# Side-chain preferences of an antibody Fv against a NIPSNAP domain-containing protein

An arginine on a helix of the target, a NIPSNAP domain-containing protein, gave this site its character: it offered the starting antibody both a charge to pair with and a long side chain to pack against. The rest of the site combined helical surface with a short stretch of strand.

Target sequence: MFYRRKHYIIKSSFIETFNDHFNNTNLPNQLKHGSRLVGRWMRDQKDGTTEVFAIWEYDHYEDYIAIETQIKNDRAHVARIKDWYELHGGRDHVLSEYILEVKNEALEDTVSK

Starting design: VH: QVQLQESGPGLVKPSETLSLTCTVSGFSVSLYELHWVRQAPGKGLEWLGVIETDGLTFYNTPFTSRLTISVDTSKNQFSLKLSSVTAADTAVYYCARDDYGVLEHWGQGTLVTVSS VL: EIVLTQSPDFQSVTPKEKVTITCRASQSVHSYLHWYQQKPDQSPKLLIKHVSELQSGIPSRFSGSGSGTDFTLTINSLEAEDAATYYCQQDLDYPYTFGQGTKLEIK

Predicted complex (target, then binder):
Amino acid sequence: MFYRRKHYIIKSSFIETFNDHFNNTNLPNQLKHGSRLVGRWMRDQKDGTTEVFAIWEYDHYEDYIAIETQIKNDRAHVARIKDWYELHGGRDHVLSEYILEVKNEALEDTVSK
Amino acid sequence: QVQLQESGPGLVKPSETLSLTCTVSGFSVSLYELHWVRQAPGKGLEWLGVIETDGLTFYNTPFTSRLTISVDTSKNQFSLKLSSVTAADTAVYYCARDDYGVLEHWGQGTLVTVSS
Amino acid sequence: EIVLTQSPDFQSVTPKEKVTITCRASQSVHSYLHWYQQKPDQSPKLLIKHVSELQSGIPSRFSGSGSGTDFTLTINSLEAEDAATYYCQQDLDYPYTFGQGTKLEIK
């Protein structure tokens, strides 16, 4: 098993837009290409930002790499991502004003079974 | 203002590791896809590889065993390491920022000469 | 790997002439084709993205056309400052690839 955590700091005024994008665009595409979602959660940080993170699981690291390669080659999905950014003022605008931090971190499983 | 600047040794000995840093301003290295491109003297542009926002790297086929691209978010920098260099690795090295697959912003380039 | 072949490799031109540079891809790249200008001792500069989208600050004498495998960069009235090497580039697939370049010289 390979696990990764995708972690975001989002301006709280954008959180509905951000979560709608995940549910309508990113999640279906990840599932289509074979990723498995363990869960996705958010927490209001009480400073005008909201923390969002998701945990993804794969049989092996190589499966994760193959899936990400398939996603990059999915030109219809890439176009939907571009259109979403443009709808919200362009990628530079979204990444300077709304999506403030992004991390992707490999995780070690500590629970044997 | 988006700016990128390469830095590193201009002279590297054969068989050693070429190591370059790109320092950026006007954006966070963690939020954009970041590329290295090189150009041998009198030759065309050669794409070396990319590090994506999820930390994945993709390298051009001839370099998969020798090239490492990494990010240091605390310094707002990303770097290139190319191991086991030869005279064929003498080139101007550019860092560049991706915008939807388009290399819109480039550094000024730094010449690295591989010579004994 | 997607190979981009430019034509011509080199051209010597006089000011005010119309210049056409072609880029042919080894397989369809749809509209994922971009053009760069590189002057001596300078980094590449993006001219046109997605076949025909002119970058801000680029003179309107530059234009791009084509689709699929055949693309064209046109300079409608060449100026002396346009002496440079021009590259096409595709981003449909990794590895990103560039054409071999077309060098324009001005008399």
């Amino acid at each position: 098993m390979f696990y990764r955590r995708k972690h975001y700091i989002i301006k709280s005024s954008f959180i509905e837009t951000f979560n709608d994008h995940f549910n309508n665009t990113n999640l279906p595409n990840q599932l289509k290409h074979g990723s498995r979602l363990v869960g996705r959660w958010m927490r209001d940080q009480k400073d005008g930002t909201t923390e969002v993170f998701a945990i993804w699981e794969y049989d092996h690291y190589e499966d994760y790499i193959a899936i990400e390669t398939q996603i990059k080659n999915d030109r219809a999905h890439v176009a939907r991502i571009k259109d979403w950014y443009e709808l919200h003022g362009g990628r530079d605008h979204v990444l300077s004003e709304y999506i403030l931090e992004v991390k992707n971190e490999a995780l070690e499983d500590t629970v044997s079974k | 203002q988006v700016q990128l600047q390469e830095s590193g040794p201009g002279l590297v000995k054969p068989s050693e590791t070429l190591s370059l840093t790109c320092t950026v301003s006007g954006f966070s290295v963690s939020l954009y896809e970041l590329h290295w491109v090189r150009q041998a003297p009198g030759k065309g542009l050669e794409w070396l590889g990319v590090i994506e926002t999820d930390g994945l790297t993709f390298y051009n086929t001839p370099f998969t065993s020798r090239l490492t691209i990494s990010v240091d978010t605390s310094k707002n920098q990303f770097s290139l390491k190319l191991s086991s260099v030869t005279a064929a690795d003498t080139a101007v090295y550019y860092c560049a920022r991706d915008d939807y697959g388009v290399l819109e912003h480039w550094g000024q380039g730094t010449l690295v000469t591989v010579s004994s | 790997e997607i190979v981009l072949t430019q034509s011509p490799d080199f051209q010597s031109v006089t000011p005010k002439e119309k210049v056409t540079i072609t880029c042919r891809a080894s397989q369809s790249v749809h509209s994922y084709l971009h053009w760069y200008q590189q002057k001596p001792d300078q980094s590449p500069k993006l001219l046109i993205k997605h076949v025909s989208e002119l970058q801000s600050g680029i003179p309107s004498r530059f234009s791009g056309s084509g689709s699929g495998t055949d693309f064209t960069l046109t300079i409608n009235s060449l100026e002396a400052e346009d002496a440079a090497t021009y590259y096409c580039q595709q981003d449909l697939d990794y590895p990103y690839t560039f054409g071999q370049g077309t060098k324009l010289e001005i008399k």

All structures and effects on binding were computed, not measured, with each outcome reflecting how a predicted interface was rated. Binder residues are marked HC (heavy chain) or LC (light chain) and numbered sequentially along each chain, not by an antibody scheme; unmarked residues belong to the target.

Initially, that arginine, Arg91, met HC Glu33 and HC Tyr100. HC Leu31 lay against Leu95 and the strand, HC Leu56 rested on the helix bearing Tyr64, and the LC engaged Arg75.

## 1. HC position 56

Changing HC leucine 56 to valine gave a poorer predicted binder than the starting design. The leucine had packed against Tyr64, Ile65 and Glu68. Valine's shorter reach may have mattered in this setting, but the candidate could not be placed reliably on the target.

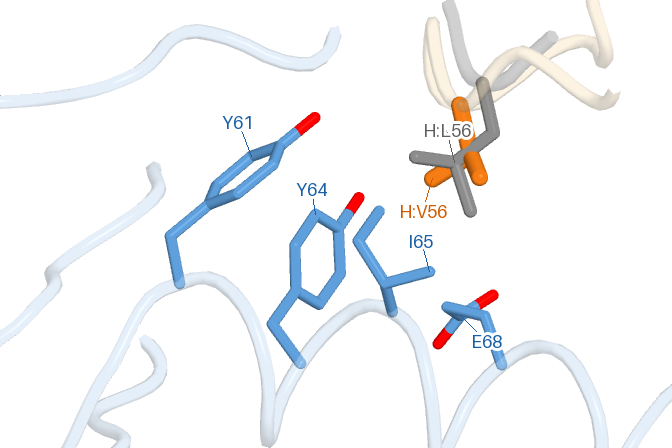
HC leucine 56 to valine, with the old side chain in gray, the new in orange, and target Tyr61, Tyr64, Ile65 and Glu68 in blue. The close-ups each come from a single predicted structure, whose polar contacts are dashed; the discussion ignores those that don't recur across predictions.

## 2. HC position 54

With HC aspartate 54 to valine, computed binding went down sharply. The aspartate had lain against Asn104 and made a backbone hydrogen bond to it, while sitting near the like-charged Glu68. Valine removed that charge but yielded no dependable pose, suggesting that these polar surroundings disfavored a hydrocarbon side chain.

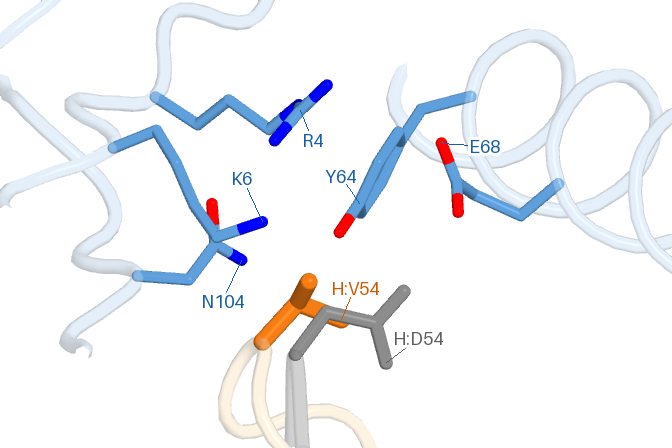
HC aspartate 54 to valine, with target Lys6, Tyr64, Glu68 and Asn104.

## 3. HC positions 28 and 54

A candidate combining HC serine 28 to arginine with HC aspartate 54 to threonine ranked better and became the best design so far. Where serine had made no lasting contact, arginine lay against Leu100 and hydrogen-bonded to its backbone. Threonine kept the backbone bond to Asn104 and stayed polar without repelling Glu68. Either edit, or both, could explain the gain.

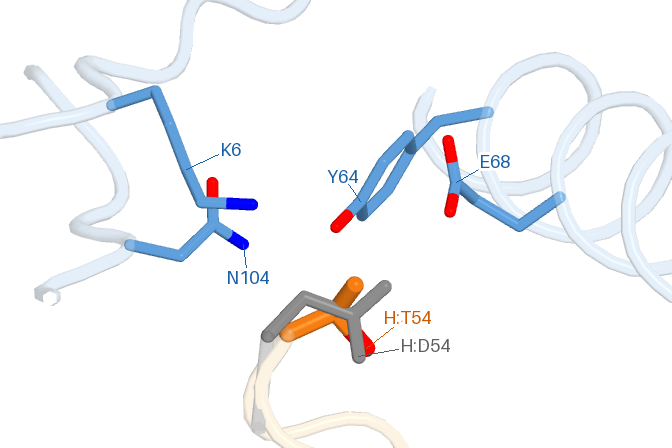
HC aspartate 54 to threonine, with target Lys6, Tyr64, Glu68 and Asn104.

## 4. HC position 101

The edit of HC glycine 101 to leucine was predicted to be deleterious. Unlike glycine, leucine packed against Arg75 and Val78, and HC Tyr100 gained a hydrogen bond to the Arg91 backbone. These added contacts did not explain the decline; the loop may have needed glycine's flexibility.

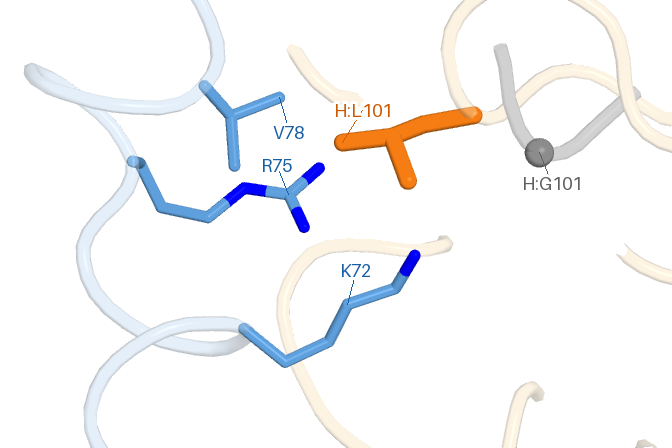
HC glycine 101 to leucine, with target Lys72, Arg75 and Val78.

## 5. HC position 31

Predicted affinity decreased greatly on changing HC leucine 31 to isoleucine. Leucine had touched Leu95 and Val102 and made a backbone hydrogen bond to Arg91, whereas its isomer gave no trustworthy complex. Because the two are similarly hydrophobic, shape was the likelier cause.

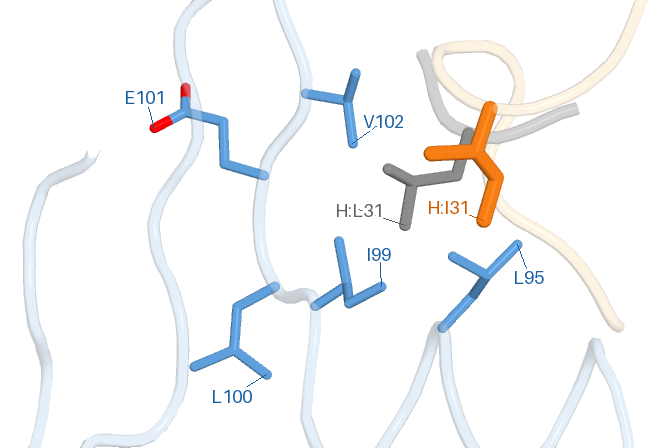
HC leucine 31 to isoleucine, with target Leu95, Ile99 and Val102.

## 6. HC position 56

HC leucine 56 to valine, now made on candidate 3, left computed binding about the same and was not kept. Valine held Tyr64 and Ile65 but lost Glu68, while HC Phe58 came to rest on Thr69. That contact may have compensated, and the contrast with candidate 1 showed that an edit's effect could depend on its background.

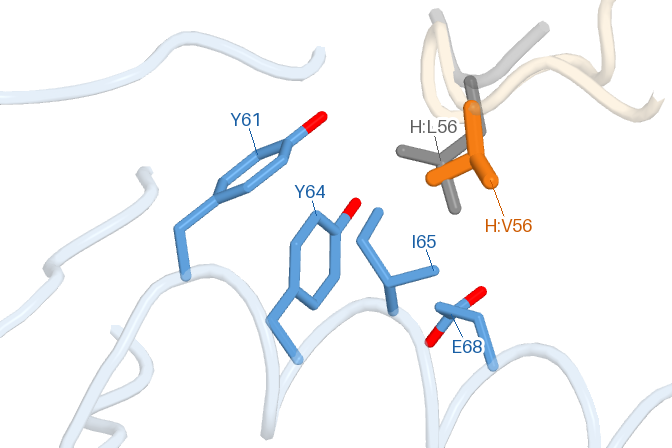
HC leucine 56 to valine, with target Tyr61, Tyr64, Ile65 and Glu68.

## 7. HC position 33

Shortening HC glutamate 33 to aspartate was predicted to be neutral, so candidate 3 stood. The salt bridge to Arg91 disappeared, but so did a close approach between the like charges of HC Asp99 and target Asp92. The effects may have cancelled.

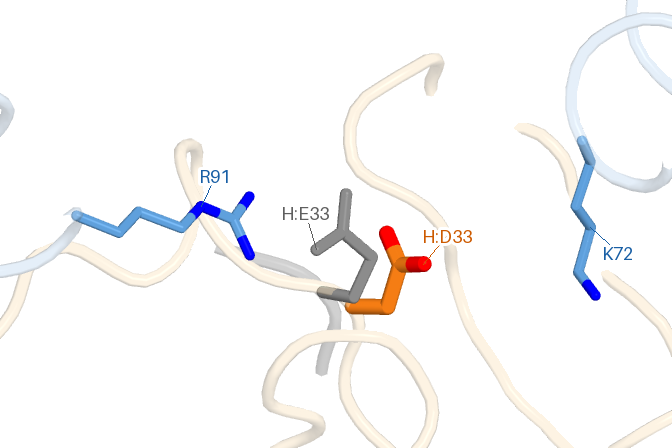
HC glutamate 33 to aspartate, with target Lys72 and Arg91.

## 8. HC position 100

The candidate carrying HC tyrosine 100 to glutamate ranked far worse. Tyrosine had nestled against Lys82, Tyr85 and Arg91 and hydrogen-bonded to Glu86. No reliable pose emerged with glutamate, which probably could not replace the ring's broad surface and may have been repelled by Glu86.

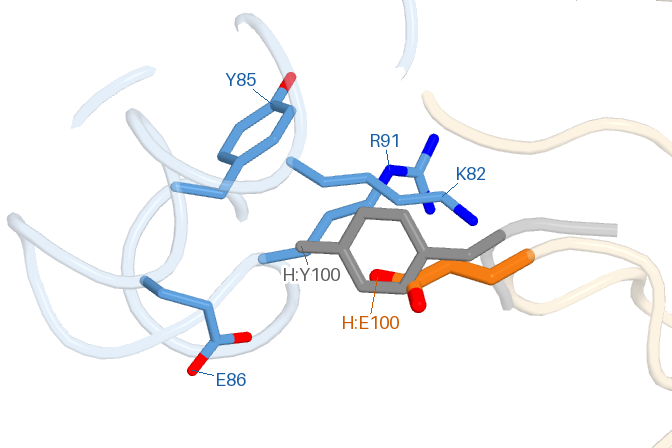
HC tyrosine 100 to glutamate, with target Lys82, Tyr85, Glu86 and Arg91.

## 9. LC position 92

Predicted affinity increased with LC leucine 92 to aspartate, and the edit was carried forward. Leucine had engaged Arg75 only through a backbone hydrogen bond, whereas aspartate formed a salt bridge with it. Matching this positive charge with an acid was the likely benefit.

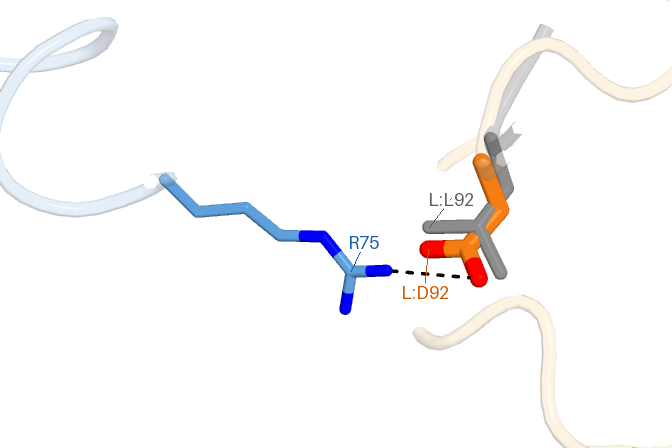
LC leucine 92 to aspartate, with target Arg75.

## 10. HC positions 31 and 54

Together, HC leucine 31 to serine and HC threonine 54 to asparagine ranked about level with candidate 9, and neither was retained. Serine kept Arg91 and Leu95 as partners but lost Val102. Asparagine preserved the backbone bond to Asn104, added one to Tyr64, and both touched and hydrogen-bonded to Glu68. Each edit may have been harmless, or a gain may have masked a loss.

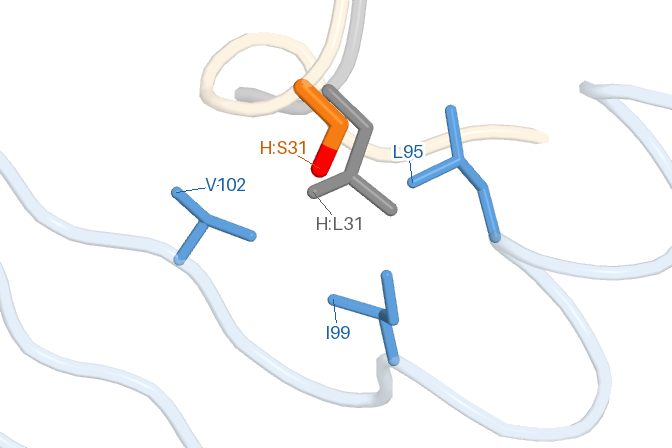
HC leucine 31 to serine, with target Leu95, Ile99 and Val102.

## 11. HC position 56

Computed binding hardly moved with HC leucine 56 to isoleucine, and leucine stayed. Both side chains covered Tyr64, Ile65 and Glu68, so this helical patch appeared to accept aliphatic bulk with either pattern of branching.

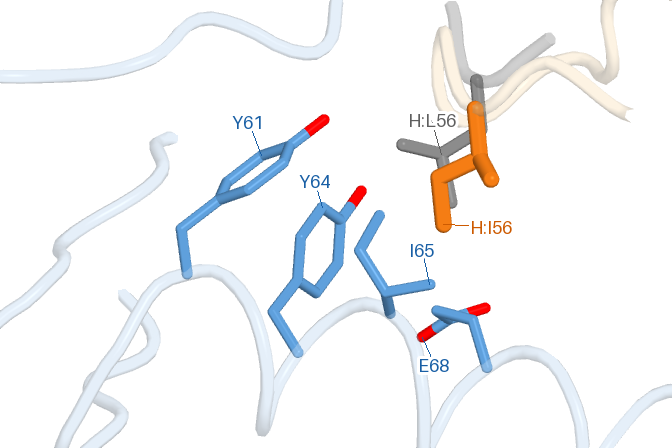
HC leucine 56 to isoleucine, with target Tyr61, Tyr64, Ile65 and Glu68.

## 12. HC position 31

Changing HC leucine 31 to threonine produced a better predicted binder, which became the best design so far. Threonine kept the backbone bond to Arg91 and the contact with Leu95, but not Val102. Elsewhere, HC Tyr32 gained a hydrogen bond to the backbone of target Asp92, and LC Asp92 lost its salt bridge to Arg75.

A smaller residue may have let the loop settle more favorably, although serine had brought no net gain in its paired test. Threonine branches next to the backbone just as isoleucine does, so branching alone could not explain candidate 5.

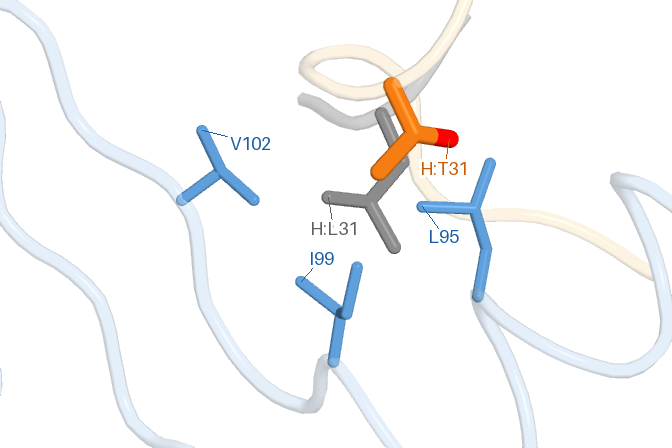
HC leucine 31 to threonine, with target Leu95, Ile99 and Val102.

## 13. HC position 54

HC threonine 54 to valine was predicted to be strongly deleterious. The backbone bond to Asn104 survived, so the contacts offered no explanation. Valine nearly matches threonine in shape but has a methyl in place of the hydroxyl. Taken with candidate 2, this pointed to a need for polarity here.

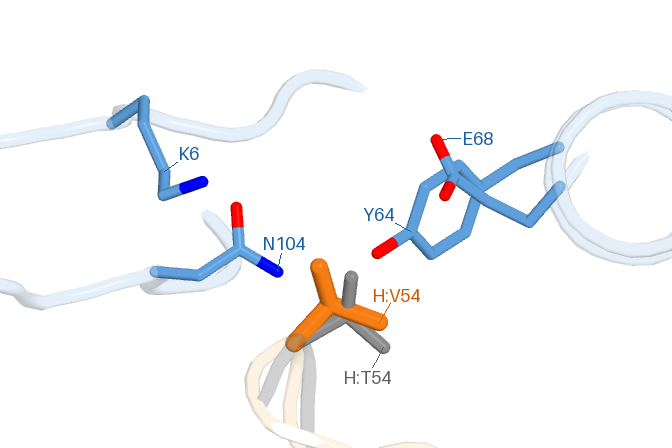
HC threonine 54 to valine, with target Lys6, Tyr64, Glu68 and Asn104.

## 14. HC positions 30 and 97

When HC serine 30 to histidine accompanied HC arginine 97 to glycine, computed binding went down steeply. Serine had only grazed Val102, whereas arginine had formed a salt bridge with target Asp92. Losing that bridge was a plausible cause, but the new pose was uncertain and neither edit was tested alone.

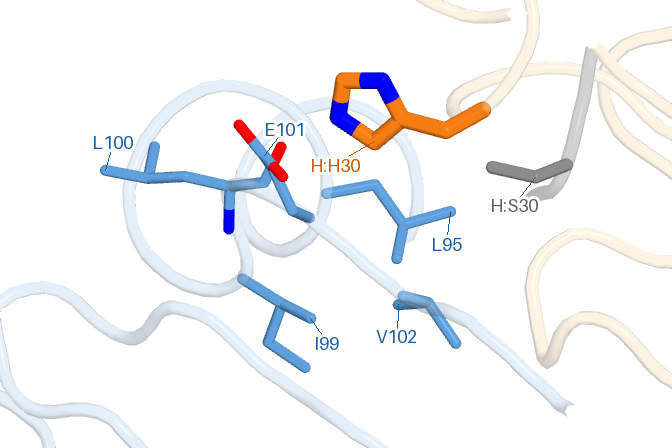
HC serine 30 to histidine, with target Leu100, Glu101 and Val102.

## 15. HC position 28

With HC arginine 28 to histidine, the candidate ranked worse. Arginine had lain along Leu100 and hydrogen-bonded to the backbones of Leu95, Ile99 and Leu100. Histidine made no persistent contact, probably because it lacked arginine's reach and spread of hydrogen-bond donors. HC Tyr32 also lost its bond to the backbone of target Asp92, and new contacts elsewhere with Val102 and Glu68 did not compensate.

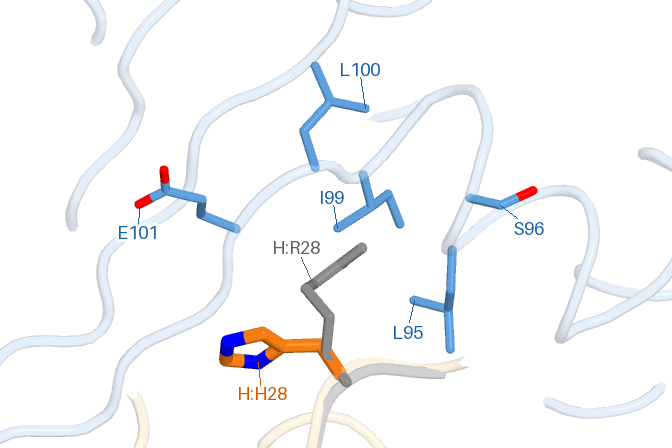
HC arginine 28 to histidine, with target Leu95, Ile99 and Leu100.

## 16. HC positions 28 and 56, LC position 91

Combining HC arginine 28 to isoleucine, HC leucine 56 to phenylalanine and LC aspartate 91 to tyrosine gave a much poorer predicted binder. The edits removed the arginine's hydrogen-bond donors, put a bulky ring where leucine had fitted against Tyr64, Ile65 and Glu68, and took away an acid paired with Arg75. No credible pose remained, and their separate effects could not be resolved.

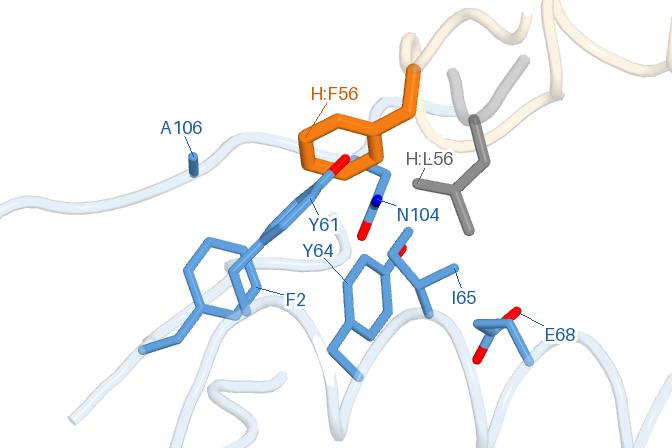
HC leucine 56 to phenylalanine, with target Tyr61, Tyr64, Ile65 and Glu68.

## 17. HC positions 32 and 33, LC position 94

With HC tyrosine 32 to tryptophan, HC glutamate 33 to aspartate and LC tyrosine 94 to glycine, computed binding went up, and all three were kept. Tryptophan traded tyrosine's hydrogen bonds to target Asp92 for packing against it, while still covering Arg91 and Leu95. The shortened acid switched its salt bridge from Arg91 to Lys72, against which LC Tyr94 had rested; the glycine made no stable contact.

Removing the LC ring may have freed Lys72 for this pairing, which the same aspartate had not made in candidate 7. HC Ser30 and HC Thr31 also gained contacts with Val102, and HC Thr54 with Tyr64. No single edit could be credited.

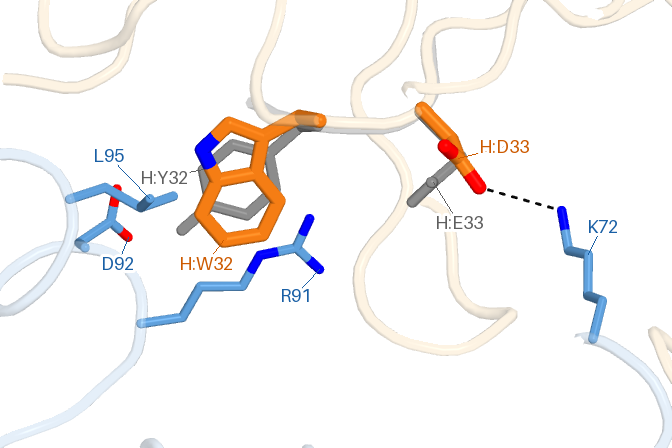
HC tyrosine 32 to tryptophan and HC glutamate 33 to aspartate, with target Lys72, Arg91, Asp92 and Leu95.

## 18. HC positions 30 and 56

After HC serine 30 to isoleucine and HC leucine 56 to valine, predicted affinity decreased greatly. Serine had hydrogen-bonded to the Val102 backbone, and leucine had spanned Tyr61, Tyr64, Ile65 and Glu68; the new complex could not be modelled with confidence. Isoleucine's side chain cannot make that bond, but valine had been deleterious at HC 56 once before, so either edit may have contributed.

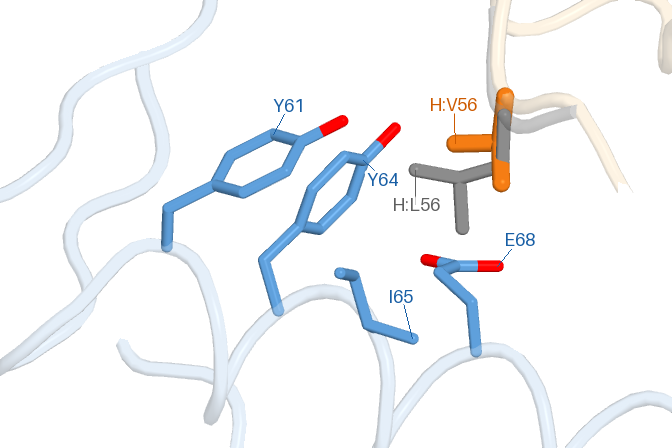
HC leucine 56 to valine, laid onto the earlier design's pose, with target Tyr61, Tyr64, Ile65 and Glu68.

## What the predictions favored

Candidate 17 was the best design overall, ranking far better than the start and having a confidently predicted interface. It accumulated HC Arg28, Thr31, Trp32, Asp33 and Thr54, together with LC Asp92 and Gly94.

Final design: VH: QVQLQESGPGLVKPSETLSLTCTVSGFRVSTWDLHWVRQAPGKGLEWLGVIETTGLTFYNTPFTSRLTISVDTSKNQFSLKLSSVTAADTAVYYCARDDYGVLEHWGQGTLVTVSS VL: EIVLTQSPDFQSVTPKEKVTITCRASQSVHSYLHWYQQKPDQSPKLLIKHVSELQSGIPSRFSGSGSGTDFTLTINSLEAEDAATYYCQQDDDGPYTFGQGTKLEIK

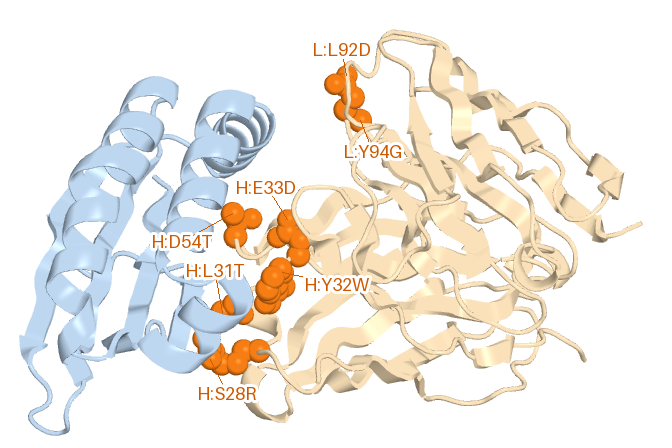
The whole final complex, with the target in pale blue, the binder in pale orange, and side chains that differ from the start as orange spheres.

The HC carried most of the interface. From Arg91 to Val102, the predictions favored a long hydrogen-bond donor at HC 28 to reach the target's backbone, small hydroxyl-bearing residues at HC 30 and 31, and aromatic rings at HC 32 and 100 against Arg91. Near Tyr64 and Glu68, they favored an uncharged polar residue at HC 54 and leucine or isoleucine at HC 56. The preferred design also matched the target's charges, with HC Arg97 opposite target Asp92, acids at LC 91 and 92 beside Arg75, and HC Asp33 paired with Lys72 in the presence of LC Gly94.

The predictions argued most strongly against valine at HC 54, isoleucine at HC 31 and glutamate at HC 100, and more moderately against histidine at HC 28 and leucine in place of HC Gly101. Valine at HC 56 was at best neutral. Replacing HC Ser30, HC Arg97 or LC Asp91 also appeared risky, although that evidence came only from combined edits.